Client: The target is the RNA polymerase sigma-70 region 4 domain-containing protein from Thomasclavelia: MTMTYKEKVDFLSKYKKNYFRIKFIDSKITSLRANPIGNEDEEYHGPGKNLEDYLDEKTTLEKEMRQVEVVIDMIRNENEKYILGYKFLEFLTLEEIAPLMNYSFSWVKKNYRRAINNLNI

The starting minibinder is: MLSSLSRRRPTPEDYEEALRALEEIARSGGQFAPAARRRAELIRDGRSSEIAFRFTAHFIEKALAQQ

Structure prediction before any mutation:
């Protein structure tokens, strides 16, 4: 119900985490499709995943990414929305965001913290 | 035009226009070139949702205005 500041940052950070996990998954899917092992039973599914497992995980990760996007897109304050969008969806640092938006670094940093605190998730 | 995306869905042509703009920003070698390269990769990989793409379009608009 009441998320802490850190929990809100962790929620938004899922976007980047899931993005890179999906890139890894896509490379595994490509490898598995290129080398379908057809002459032996593929019953063993040890610590790695089979193709179907990777596809299921990817679907879940994509849903989580869409949730983050919707939360940010619904922010009413435009500066807060674009600070969080640049930070968490575009992977910019606050140092990069400040000149992009024509604000000081100090202003962006303060408004980034305000944006996180104002999230209703 | 990318500027109209808040009112409409992006088309394949919008993604091509965005890629061209991101490549221009990257080639400029300015402060936004690393971000432009990362975002272009996301579009080429087919992972840019409509919501994320609108943020990319806004980034492009702001970055080009700084040149």
């Amino acid at each position: 119900m009441t998320m802490t500041y850190k929990e809100k940052v962790d929620f938004l950070s899922k976007y980047k985490k899931n993005y890179f996990r999906i890139k890894f998954i896509d490379s595994k899917i490509t490898s598995l499709r290129a080398n379908p092992i057809g002459n032996e039973d593929e019953e063993y599914h040890g610590p790695g995943k089979n193709l179907e497992d990777y596809l299921d995980e990817k679907t879940t990760l994509e849903k989580e990414m869409r949730q983050v996007e919707v939360v940010i897109d619904m922010i009413r304050n435009e500066n807060e929305k674009y600070i969080l969008g640049y930070k968490f969806l575009e992977f910019l640092t606050l140092e990069e965001i400040a000149p992009l938006m024509n604000y000081s670094f100090s202003w962006v940093k303060k408004n980034y913290r305000r944006a996180i605190n104002n999230l209703n998730i | 035009m990318l500027s109209s995306l808040s009112r409409r869905r992006p088309t394949p042509e919008d993604y091509e226009e965005a890629l061209r703009a991101l490549e221009e920003i990257a080639r400029s070698g300015g402060q936004f070139a690393p971000a432009a390269r990362r975002r272009a990769e996301l579009i080429r990989d087919g992972r840019s949702s409509e919501i994320a793409f609108r943020f990319t379009a806004h980034f492009i608009e702001k970055a080009l205005a700084q040149q």

Consultant: All structures and binding outcomes here are computed predictions, not assay measurements.

Client: Binder F59, in helix 3, rests against target Y86, L92 and L100. Is the F59I variant a stronger binder than the starting design, our reference?

Consultant: No, it is predicted to be far weaker. I59 touches target E90 and L100 but misses Y86 and L92, probably because it lacks the ring's reach.

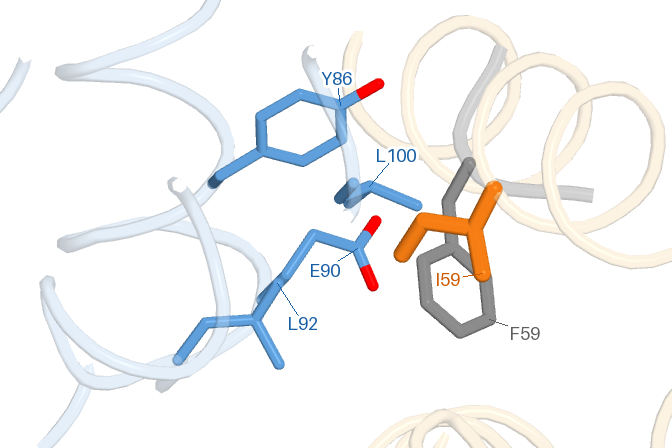
F59I, with the old side chain gray, the new one orange, and target Y86, E90, L92 and L100 blue. The close-ups each come from a single predicted structure, whose polar contacts are dashed; the discussion ignores those that don't recur across predictions.

Client: In helix 2, binder R38 forms a salt bridge with target E96 and hydrogen-bonds to the F91 backbone. Does R38F give better affinity than the reference?

Consultant: No, predicted affinity is about equal, so R38 stays. F38 lies against target Y19, F20 and F91, and this aromatic packing may offset the lost polar bonds.

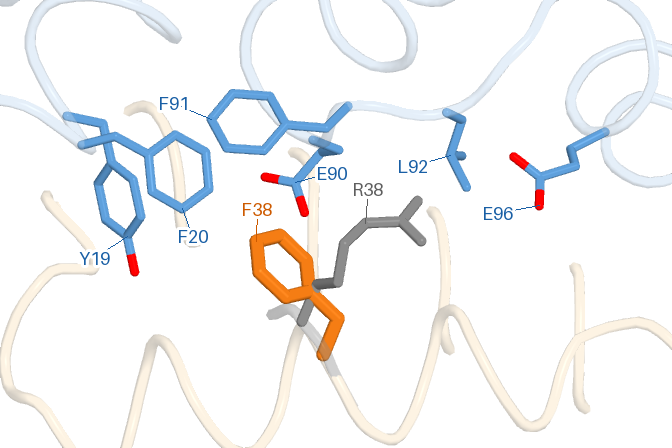
R38F with target Y19, F20, F91 and E96.

Client: Binder R39 bonds to target E90 and the L89 backbone, binder F55 nestles among target I72, K81, Y82, G85, L89 and E90, and binder K62 touches target L100. Can I order R39K/F55Q/K62Y without worrying about losing binding?

Consultant: No, predicted binding drops sharply. The binder shifts: K39 and Q55 hydrogen-bond to target Y86, Q55 retains packing only with target Y82, and Y62 has no stable partner. Losing the enclosed ring is a plausible cause, though the mutations' effects are entangled.

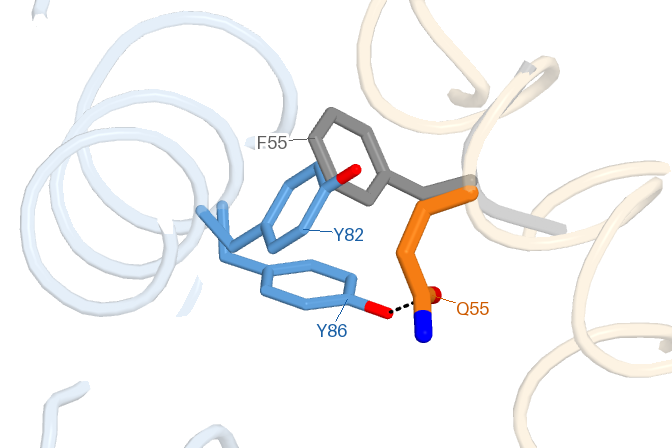
F55Q with target Y82 and Y86, the old binder overlaid on the new pose.

Client: Binder I51 sits against target E69, V70 and D73, binder A52 grazes target Y15, E69 and E90, and binder R38 pairs with target E96. Tell me whether R38Y/I51N/A52H affects binding.

Consultant: It seems to: modelled binding weakens greatly. Y38 finds no lasting contact and N51 keeps only target E69. These losses may outweigh the contacts H52 makes with target Y15, L89 and E90.

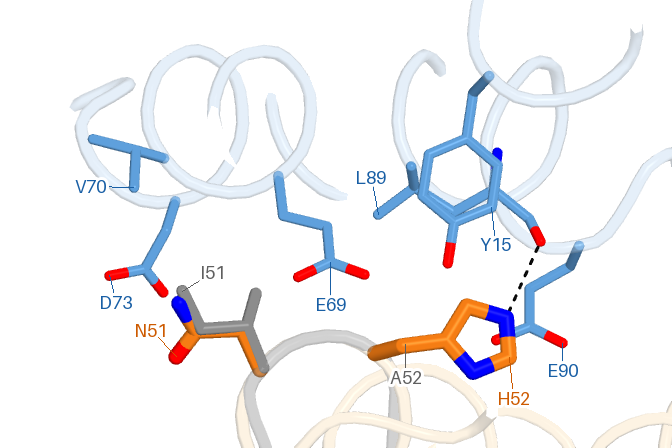
A52H and I51N with target Y15, E69, V70, D73, L89 and E90.

Client: Binder E41 pairs with target K23, binder L42 touches target Y19, and binder H58 contacts target Y82 and Y86. Following E41Q/L42M/H58N, how does the binder compare with the reference?

Consultant: It is predicted to bind better and becomes the reference. Q41 gives up the salt bridge, N58 preserves the histidine's contacts, and M42 reaches target F91 as well as Y19. Flexible methionine may fit these rings better, but no single mutation can take the credit.

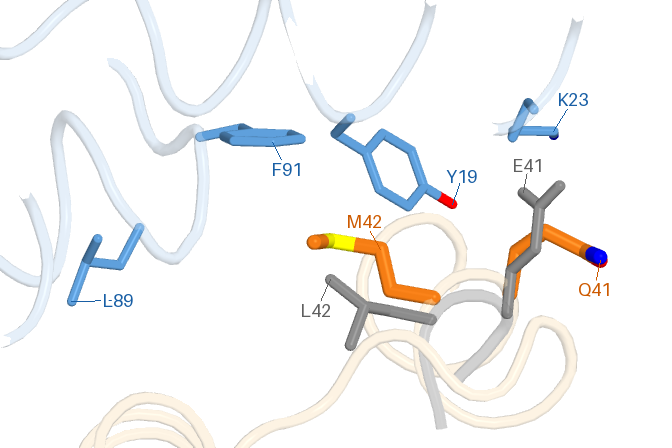
L42M and E41Q with target Y19, K23, L89 and F91.

Client: Binder S6, in a loop, has no lasting contact with the target. Real talk, is S6N bad news for binding?

Consultant: No, the prediction is neutral, and S6 stays. N6 also lacks a stable partner, which probably explains why.

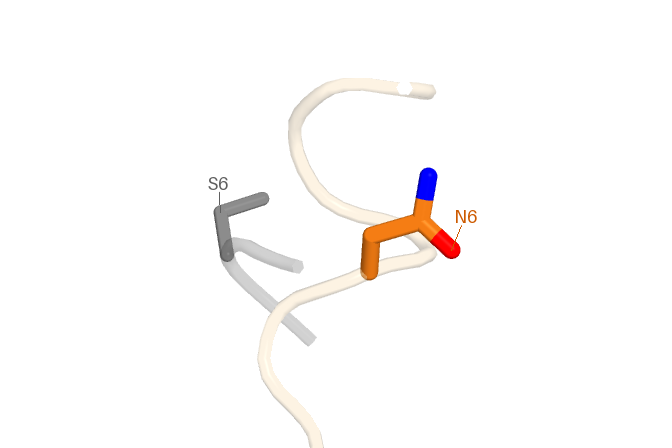
S6N, the old binder overlaid on the new pose, with no target residue near enough to draw.

Client: Binder F32 touches target P99 and L100, binder Q66 bonds to their backbones, and binder F59 covers target L92 and L100. Is F32K/F59L/Q66N a stronger binder than the reference?

Consultant: No, it is computed to be much weaker. K32 loses target P99, L59 trades target L92 for Y86 and E90, and N66 bonds to target L100 and N102. Removing both rings likely leaves this hydrophobic patch poorly covered, echoing F59I.

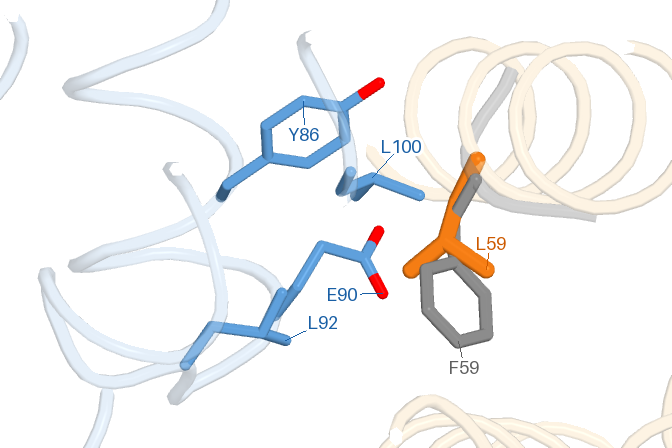
F59L with target Y86, E90, L92 and L100.

Client: At that same patch, alongside F59 and Q66, binder A63 just brushes target L100. Does F59Y/A63H/Q66K give better affinity?

Consultant: No, predicted affinity is poorer. Y59 keeps target L92 and L100, H63 remains marginal, and K66 bonds to target N102 and the P99 backbone. Such similar contacts don't explain the decline.

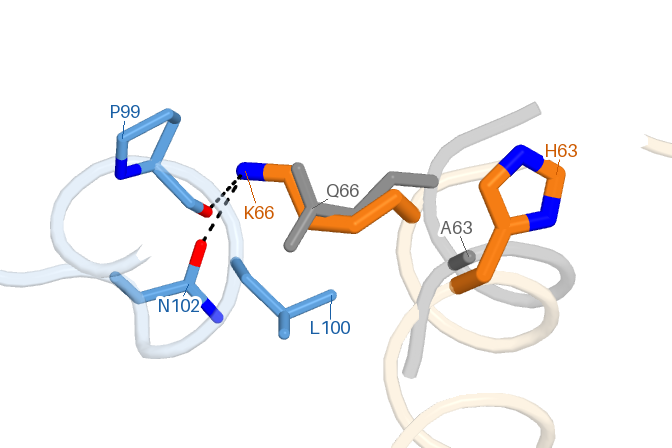
Q66K and A63H with target P99, L100 and N102.

Client: Binder M42 lies against target Y19 and F91, binder R54 pairs with target D73, and binder K62 touches target L100. Can I order M42W/R54E/K62F without risking binding?

Consultant: No, binding is expected to fall steeply. W42 exchanges target F91 for M65, while F62 keeps target L100. E54 bonds to target K81 and Y82 but sits near the target's negative D73. Charge repulsion and tryptophan's bulk could both contribute.

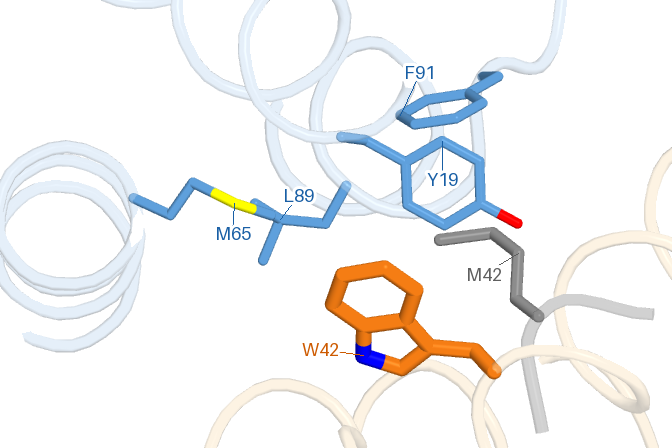
M42W with target Y19, M65, L89 and F91.

Client: Binder loop residue R47 touches target Y19 and I22 and pairs with D26, close to the target's positive K58. Tell me whether R47M affects binding.

Consultant: It doesn't appear to in the predictions, so R47 stays. M47 meets target Y19, I22 and M65. Added packing and relief from repulsion may balance the lost salt bridge.

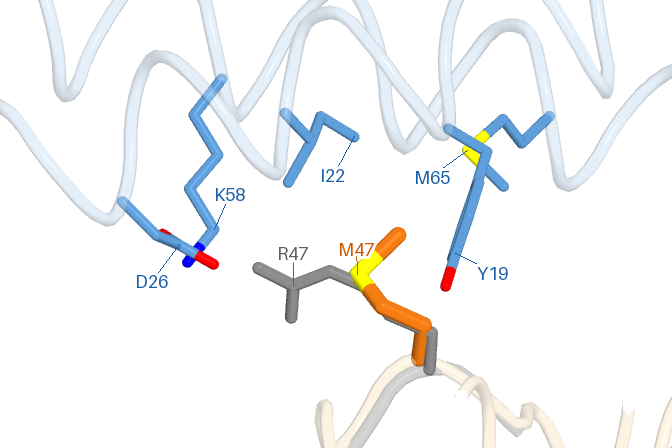
R47M with target Y19, I22, D26, K58 and M65.

Client: Binder D45 hydrogen-bonds to target Y19 and pairs with K23. Binder M42 still meets target Y19 and F91, and binder K62 target L100. Following M42T/D45F/K62Y, how does binding compare?

Consultant: It is predicted to be worse than the reference. T42 hydrogen-bonds to target Y19 but loses the packing, F45 has no settled contact, and Y62 keeps target L100. A looser hold around target Y19 and K23 may be responsible.

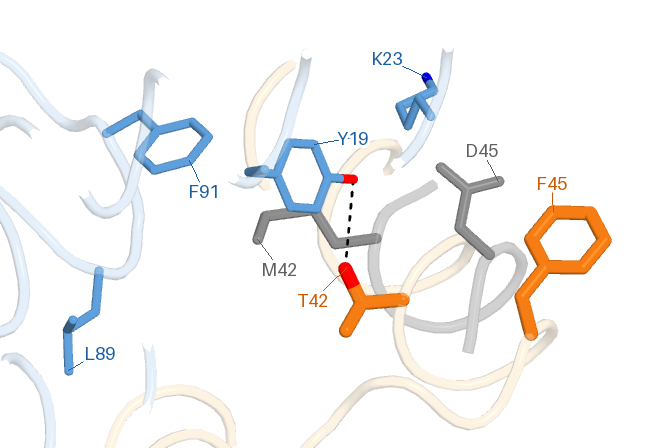
M42T and D45F with target Y19, K23, L89 and F91.

Client: Binder F55, in helix 3, occupies the pocket lined by target I72, Y82, G85 and L89. Real talk, is F55S bad news?

Consultant: Yes, predicted binding suffers badly. S55 only skims target G85, L89 and E90. Glycine presumably leaves room for a ring, and small, polar serine cannot fill that space.

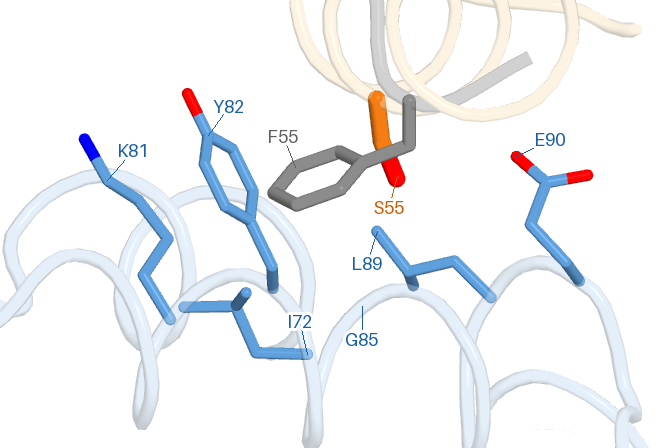
F55S with target I72, K81, Y82, G85, L89 and E90.

Client: Binder E50, in helix 3, has no consistent target partner. Is the E50W variant a stronger binder than the reference?

Consultant: No, it is modelled as weaker. W50 has no partner either. Binder R54 now lies near the like-charged target K81, but the contacts offer no clear explanation.

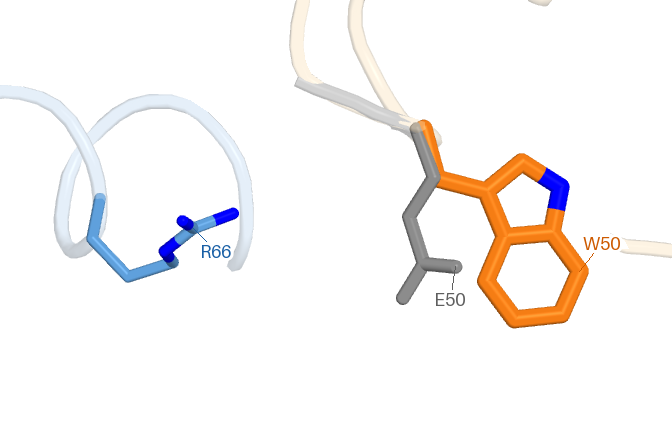
E50W with target R66.

Client: Binder I51, in helix 3, leans on target E69, V70 and D73. Does I51Y give better affinity?

Consultant: No, computed affinity is about equal, so I51 stays. Y51 touches target E69, D73 and L89 and hydrogen-bonds to D73. Those gains may merely compensate for losing target V70 and displacing water from polar groups.

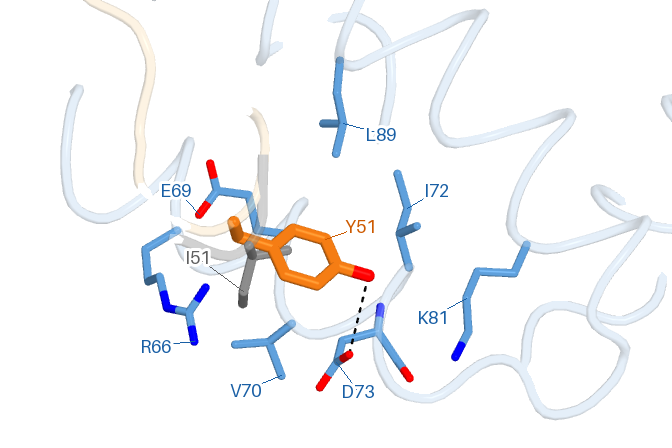
I51Y with target E69, V70, D73 and L89.

Client: Binder R39, in helix 2, forms a salt bridge with target E90 and hydrogen-bonds to the L89 backbone. Can I order R39A without worrying about losing binding?

Consultant: Yes, binding is predicted to improve, and this becomes the reference. A39 hardly reaches target E90, but binder R47 leaves target Y19, I22 and D26 to take over both bonds and add one to target Y15. Alanine seemingly makes room for a better-placed arginine.

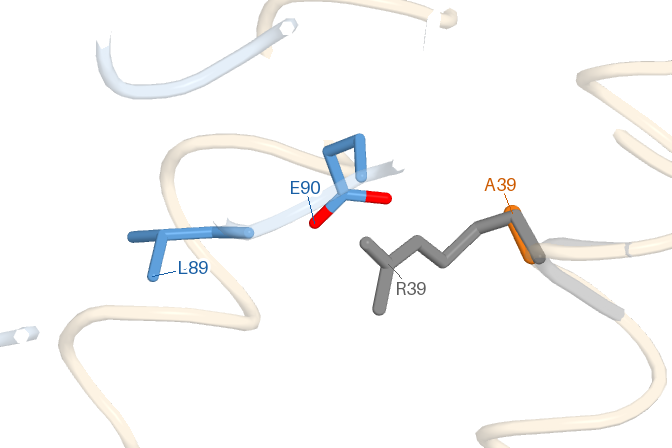
R39A with target L89 and E90.

Client: Binder T56, in helix 3, hydrogen-bonds to target E90. Tell me whether T56I affects binding.

Consultant: It doesn't appear to change predicted binding, so T56 stays. I56 rests against target E90 and bonds to it through its own backbone, while binder R47 returns to target Y19 and I22. The exchanges may roughly cancel.

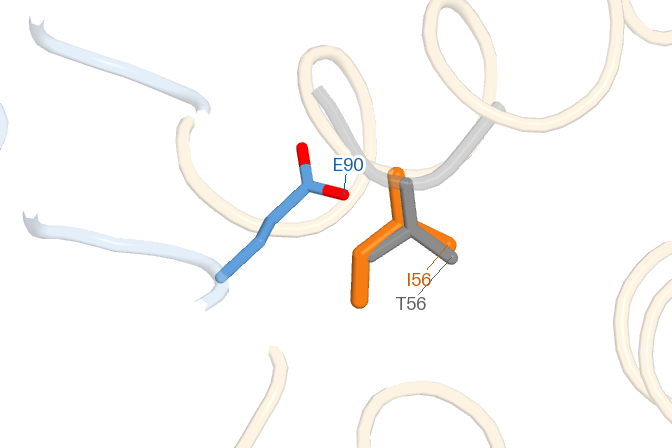
T56I with target E90.

Client: Which design comes out best overall?

Consultant: The one carrying R39A/E41Q/L42M/H58N, which has a confidently modelled interface and is predicted to bind better than the start: MLSSLSRRRPTPEDYEEALRALEEIARSGGQFAPAARRAAQMIRDGRSSEIAFRFTANFIEKALAQQ

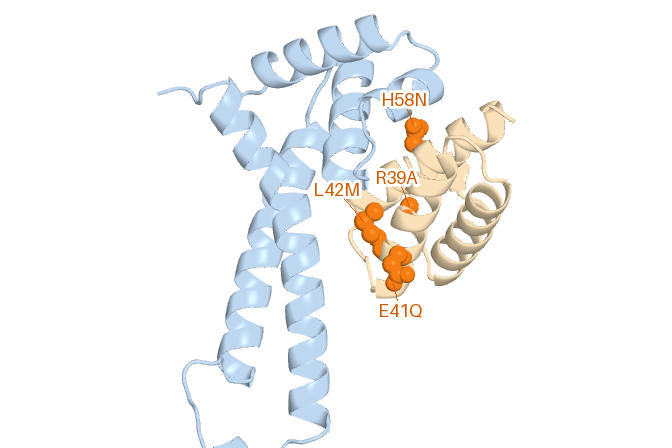
The final complex, with the target pale blue, the binder pale orange, and side chains that differ from the start as orange spheres.

Client: What does this target want from a binder?

Consultant: The predictions chiefly favor phenylalanine at binder position 55, filling the pocket around target G85, and at 59, covering target L92 and L100. Binder F32 extends that hydrophobic cover to target P99, though its own contribution is not isolated.

They also favor binder M42 against target Y19 and F91, in combination with binder Q41 and N58, and a small alanine at 39, which appears to let binder R47 reach target E90. The best design retains binder D45 opposite target K23. Binder positions 38, 47, 51 and 56 each tolerate a substitution that supplies replacement packing, without predicted gain.

The predictions argue against shrinking the rings at binder positions 55 and 59, or placing tryptophan at 50. More tentatively, since the evidence comes from combined mutations, they disfavor threonine or tryptophan at 42, asparagine at 51, and a negative charge beside target D73.